# A minibinder for a Flavonifractor MarR-type protein

An arginine on one of the target's helices stood out at this site, because it faced a cluster of acidic binder side chains. The target was an HTH marR-type domain-containing protein from Flavonifractor, possibly a single domain of it, and the binder was a 93-residue helical miniprotein. All structures and binding effects described here came from computation, not experiment.

Target: MSELRDLLVRYNRVYKETNEFYHHLARRFQLSDCAFWILYTLRESAAPCTQAELCAILCLSRQTINSAIQQLRRAGYLELLSAPDGKAGKPLVLTPAGQALAGETVDRVFALEEDALDRFTPEEREAFLALNQRYLTHLRRSADALLEDVPL

Starting binder: SLFRRILREFKEQAEAYAEENGLDEVEATAAYYRGLYYLKAAREDIDDEMAEEAEEGDESEEEREERRARLLRNALSGAMRMAQRAADLLRRS

Here is the predicted structure of the unmutated complex.
């Protein structure tokens, strides 16, 4: 196994365990993963989002997003606003009940995320972000070159 | 197809925006992919809406095509806004 392959195994393990950490948080809040991330996104942005915008931000399928939207609407946490003239997508906003739920769940997640990052030096935080962003850019470049016969 | 033309126009606009604003490669690719994913999702929403309205039977085929084109151009503008927001997020330091 190459040195790079071994490094990727270790990197991917951390990535998967991080995703599991957030899955357990969503379960503690009695939310599906997608419902949790929709709530997180709407709370962080403090602005209405359409279904298409949520799909782009969360990198999830329309089917998965729509299912979670219906769940949150049925529970009284989301509502649809009227679509602007000439536009297809209706914006979504948190109801007062949804805002209260976000305060009891997502805001506590914001706090623990900030606490975790605060344990790094400023240089470490900047390097962590920059290296991950550069790796993603390198992956996209390699895919363009090596998978040119496979549509994105 | 019309959507492939829209994708090409988005890429050109995203590239022009990146050049005009001096985005580096990381910023430019982040902007491009955020807008691309938005545009693909919006196309699916538009196609679903168009299928539902066709069941009502009020539009000619030409009118439907013109409406779809208009909705896709609006989605292109939305994709550019998403791309610009993604780039702005990375430049907040």

That arginine, R62, met the binder's E44, D45 and D48 on helix 2. The same helix crossed target residues A52 to C59 and reached Q133 to R141, while helix 3 approached the target loop around K87. Each variant was compared with its parent, the best design up to that point.

## I46M/R81L/L90K

Binder I46 had no steady contact, R81 sat near the like-charged target K87, and L90 grazed target Q133. With these substitutions present, the predicted hold loosened greatly. No reliable binding mode emerged, so the loss could not be traced to any one position.

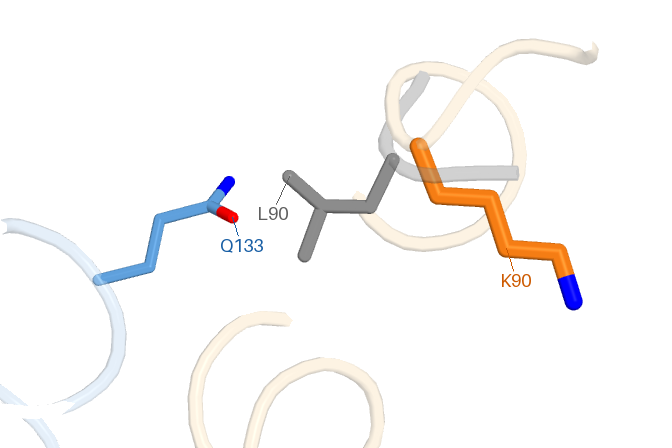
L90K beside target Q133, with the old side chain in gray, the new one in orange and the target in blue. Here and below, any dashes link polar atoms that lie close in one sampled model; the discussion ignores those that don't recur across predictions.

## E25Y/D45N/E49I

Binder E25 lay against target T137 and paired with R141, D45 formed a salt bridge with target R62, and E49 had no steady partner. Applied to the parent, the set strongly disfavored predicted binding. The complex could not be modelled with confidence. Removing acids that faced arginines was a plausible cause.

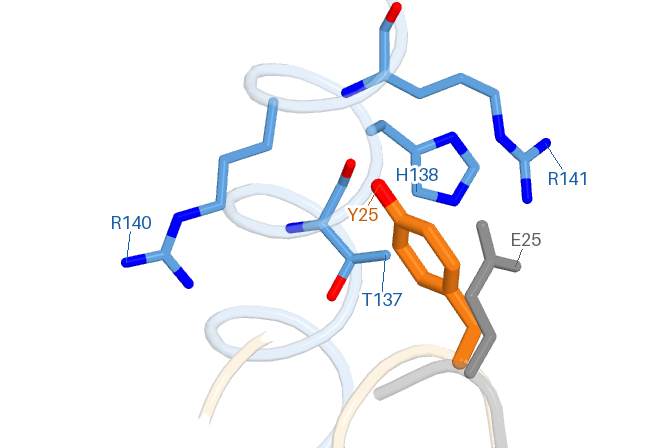
E25Y, laid onto the parent's pose, with target T137, H138, R140 and R141.

## L71A/R81E/M82D

On helix 3, L71 brushed target A88, R81 neighbored target K87, and M82 rested on target E53 and I57. This variant was predicted to bind less readily, and its placement was uncertain. An aspartate at 82 would have traded a hydrophobic contact for a like charge beside E53, which may have outweighed any benefit of an acid near K87.

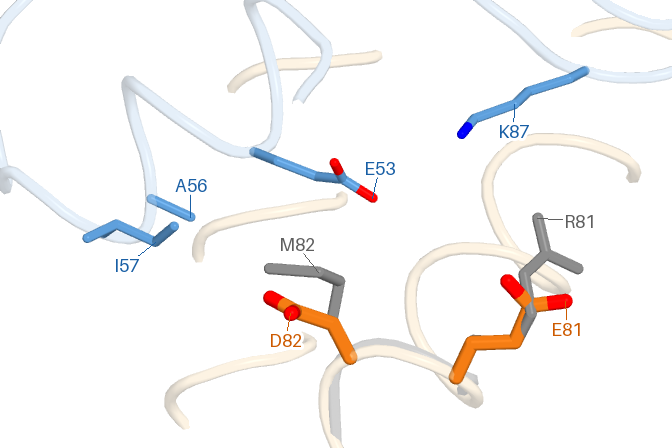
M82D and R81E with target E53, A56, I57 and K87.

## N74S/G78D

Binder N74 hydrogen-bonded to the backbone of target G86, while G78 made no steady contact. With both substitutions in place, the computed hold tightened, and the variant became the parent. S74 kept the backbone bond and D78 formed a salt bridge with target K87, although binder R85 lost its pairing with target E53. A counter-charge for the loop lysine probably helped, but the substitutions were not separated.

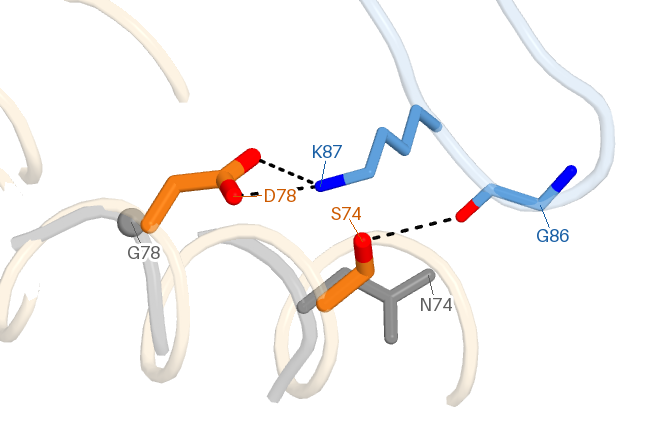
N74S and G78D with target G86 and K87.

## E44D/D48E/D78N

Binder E44 leaned on target R62, D48 paired with the same arginine, and D78 paired with target K87. Together, these substitutions heavily disfavored modelled binding. E48 kept its salt bridge, but the shorter D44 hardly reached R62 and the neutral N78 only grazed K87. Binder R34 and A41 also lost contact with target A56 and C55, respectively. Chemically conservative changes had apparently weakened both ends of a grip spanning R62 and K87.

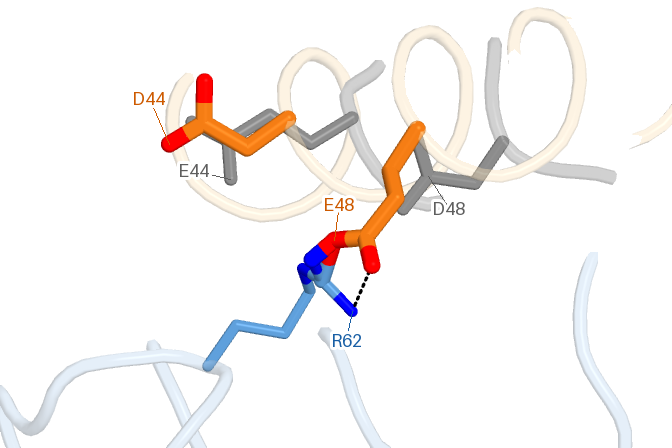
D48E and E44D with target R62.

## E44Q

The parent's E44 lay against target R62. With glutamine there, the binder was predicted to bind about as before, and the parent was retained. Q44 made the same contact, suggesting that a side chain of this length could serve without a negative charge.

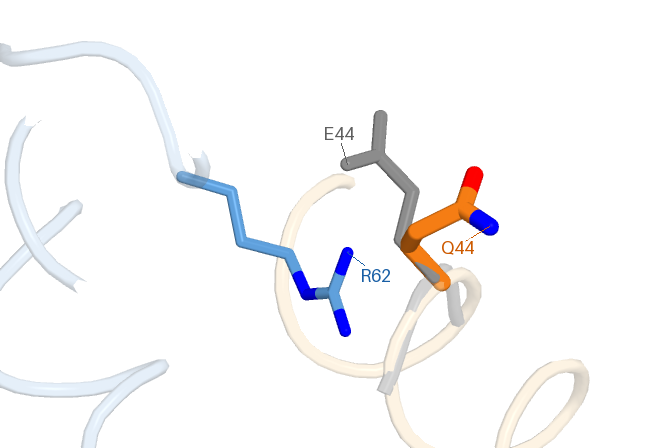
E44Q with target R62.

## R81Q

Binder R81 placed a positive charge close to target K87. With glutamine in its place, the expected hold barely changed, and R81 stayed. Q81 had no steady contact, so the apparent repulsion had probably cost little.

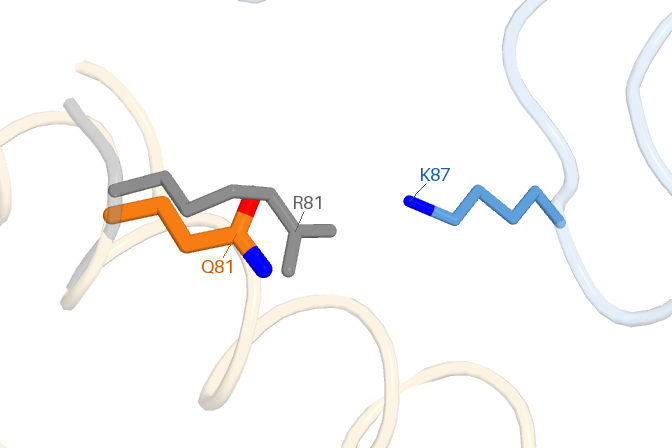
R81Q with target K87.

## E25V/R34M/D48G

Binder E25 touched target T137 and paired with R141, R34 lay on target A56 and I57, and D48 paired with target R62. Applied to the parent, these substitutions sharply disfavored predicted binding. No dependable arrangement was found. The set removed acids from both arginine sites and put a glycine into a helix, either of which could have contributed.

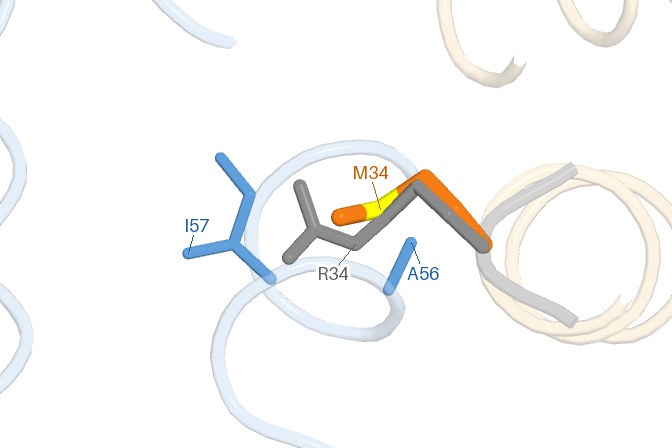
R34M with target A56 and I57.

## A41S/D45R

Binder A41 sat against target A52 and C55, and D45 formed a salt bridge with target R62. The variant was predicted to bind far less readily, with no trustworthy pose. An arginine at 45 would be expected to repel R62, although a polar serine at the small nonpolar contact may also have hurt.

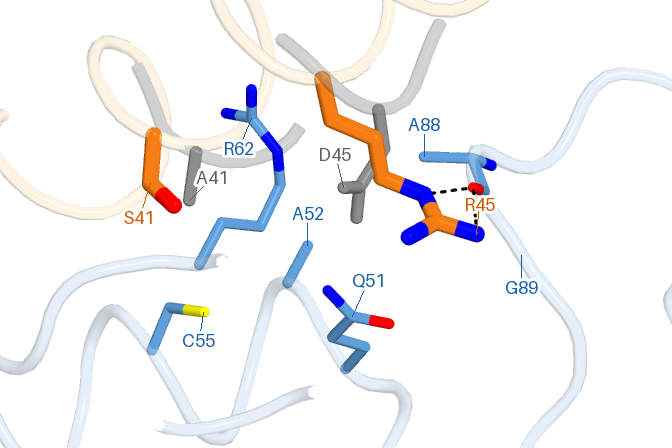
D45R and A41S with target Q51, A52, C55, R62, A88 and G89.

## Y33W/K40Y/S74N

Binder Y33 rested on target R140, K40 hydrogen-bonded to the backbone of the target's terminal L152, and S74 bonded to the backbone of target G86. With the set present, the modelled hold loosened. W33 touched R140 and L152, Y40 replaced the hydrogen bond with a packing contact, and N74 kept its bond while also pressing on G86. Losing the lysine's bond may have mattered, but the contacts offered no clear explanation.

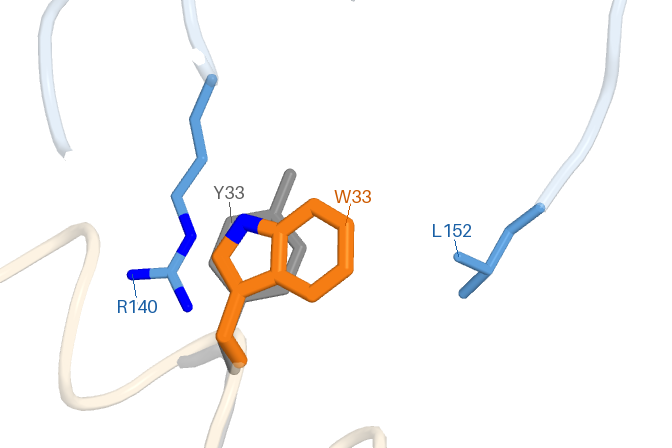
Y33W with target R140 and L152.

## Y37R

Binder Y37, in the middle of helix 2, lay on target A56. Applied to the parent, arginine favored predicted binding and was carried forward. R37 still covered A56, reached target C59 and hydrogen-bonded to the A56 backbone, despite approaching the like-charged target R140. Its long, flexible side chain probably suited a surface offering both small side chains and an accessible carbonyl.

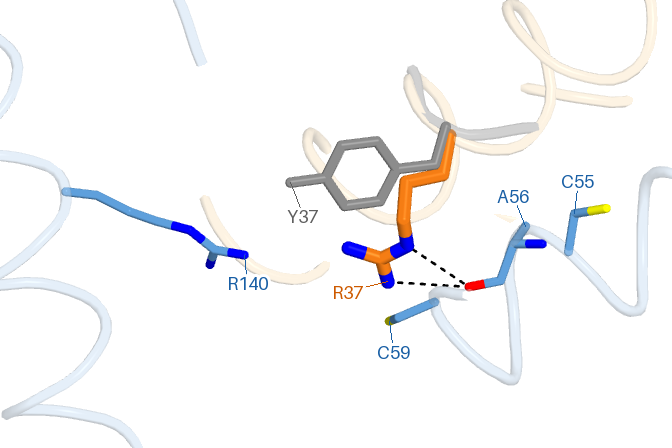
Y37R with target C55, A56, C59 and R140.

## A42K/E49R

Binder A42 made glancing contact with target A52. In this parent, E49 lay on target A88 and hydrogen-bonded to the backbone of target G89. The variant was computed to bind much less readily. K42 touched A52 and A88 and bonded to the A88 backbone, but R49 only skimmed A88, the G89 bond disappeared, and binder L71 left target K87. Long, positive side chains may have disturbed the fit of this lysine-bearing loop.

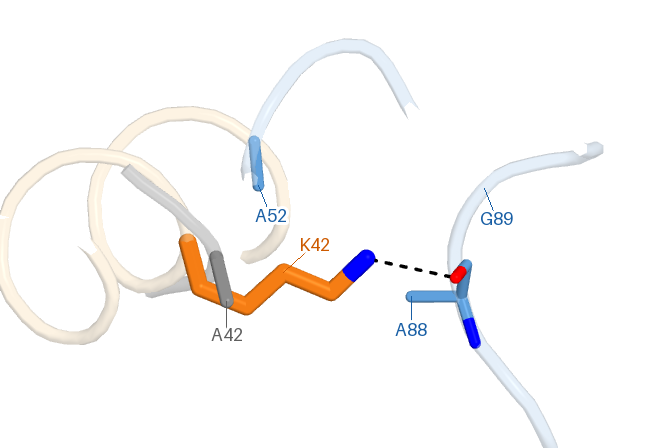
A42K with target A52, A88 and G89.

## E44R

Binder E44 still lay against target R62. With arginine at this position, the predicted hold weakened. R44 kept the contact, but brought a positive charge to it. Since neutral glutamine had been tolerated, repulsion was a likelier cause than the loss of the acid.

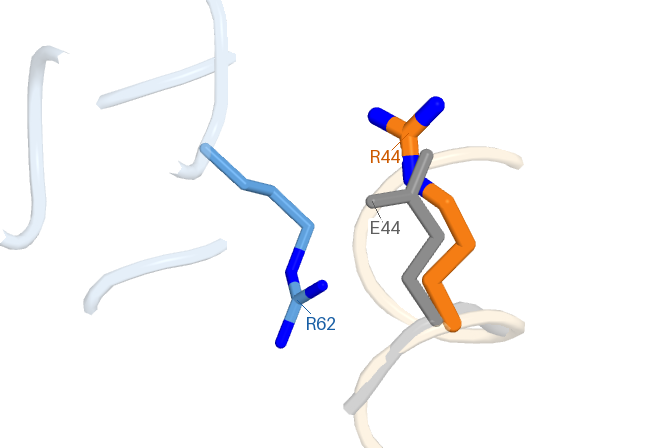
E44R with target R62.

## Y33W

Binder Y33 rested on target R140. Applied alone, tryptophan was roughly neutral for predicted binding and was not adopted. W33 also lay on R140. Binder T29 exchanged its hydrogen bond to target T137 for contact with R140, and binder R34 gained a bond to the target's A56 backbone. Either ring seemed adequate, which pointed to K40Y or S74N in the earlier loss, although the parent had since changed.

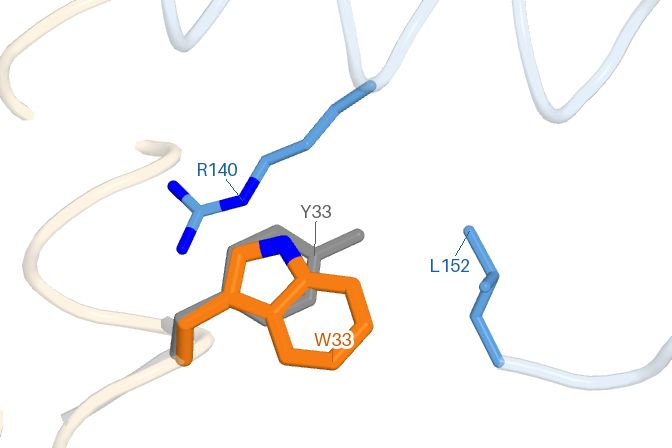
Y33W with target R140 and L152.

## E25D/D48E

Binder E25 touched target T137 and paired with R141, while D48 paired with target R62. The variant was expected to bind about as readily as the parent, which was kept. Both new acids preserved those contacts, suggesting that charge mattered more than length here. Binder R37 lost its bond to the target's A56 backbone, so that bond alone may not have explained the gain from Y37R.

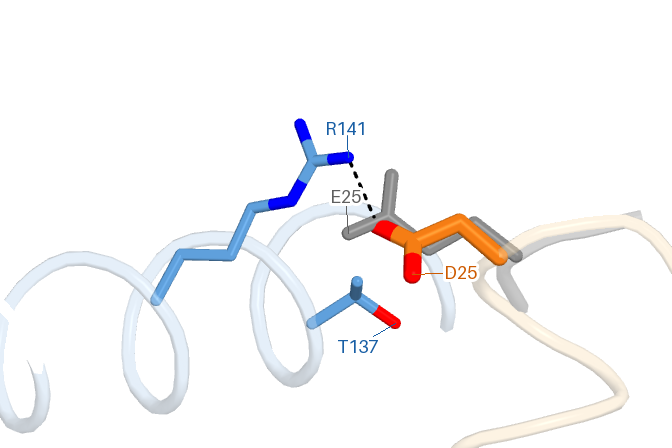
E25D with target T137 and R141.

## V26T/R34I/R70Q

Binder V26 lay against target Q133 and R134, R34 rested on target A56, and R70 had no steady contact. With these substitutions present, the computed hold tightened, and they were kept. T26 stayed on Q133 and hydrogen-bonded to target T137, which binder T29 no longer did. I34 remained on A56, and Q70 had no steady partner. A hydroxyl facing polar residues, a nonpolar side chain on alanine and less positive charge near a basic surface were all plausible contributors.

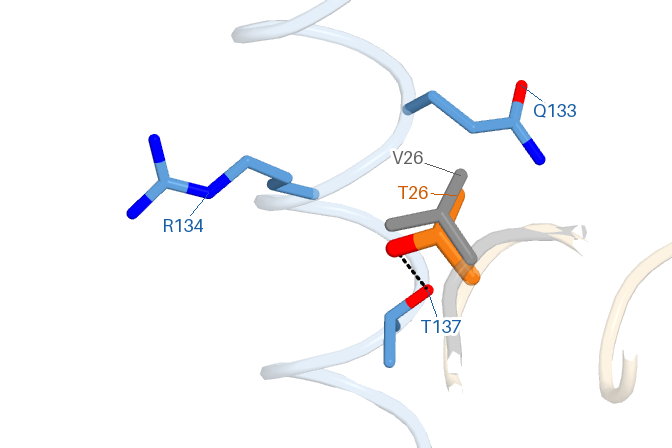
V26T with target Q133, R134 and T137.

## The final design

The best design overall carried V26T/R34I/Y37R/R70Q/N74S/G78D. It was predicted to bind far better than the starting binder, with a confidently modelled interface.

Final binder: SLFRRILREFKEQAEAYAEENGLDETEATAAYYIGLRYLKAAREDIDDEMAEEAEEGDESEEEREERRAQLLRSALSDAMRMAQRAADLLRRS

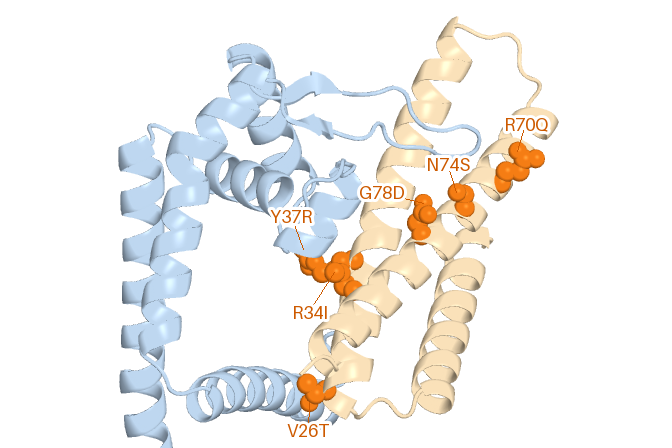
The final complex, with the target in pale blue, the binder in pale orange and side chains that differ from the start as orange spheres.

## What the target wanted

The predictions favored acids opposite the target's basic residues: binder positions 45 and 48 at R62, 25 at R141, and 78 at K87. Either acid served at 25 and 48, while 44 accepted glutamate or glutamine. Around the target's G86 to A88 loop, the favored design also placed a hydrogen-bonding serine at 74 and rested I46, E49 and L71 on A88.

Across the target's A52 to C59 stretch, the modelled interface relied on binder I34, Y38, A41 and M82, together with R37, the only substitution that improved predicted binding when tried alone. Toward the target's C-terminal end, the predictions supported an aromatic ring at binder position 33 against R140 and a threonine at 26 beside T137.

The clearest thing to avoid was positive charge facing R62. Variants that removed acids from the basic sites, put an acid at binder position 82 or added long basic side chains at 42 and 49 also fared worse in prediction, though each of those warnings rested on substitutions made in combination.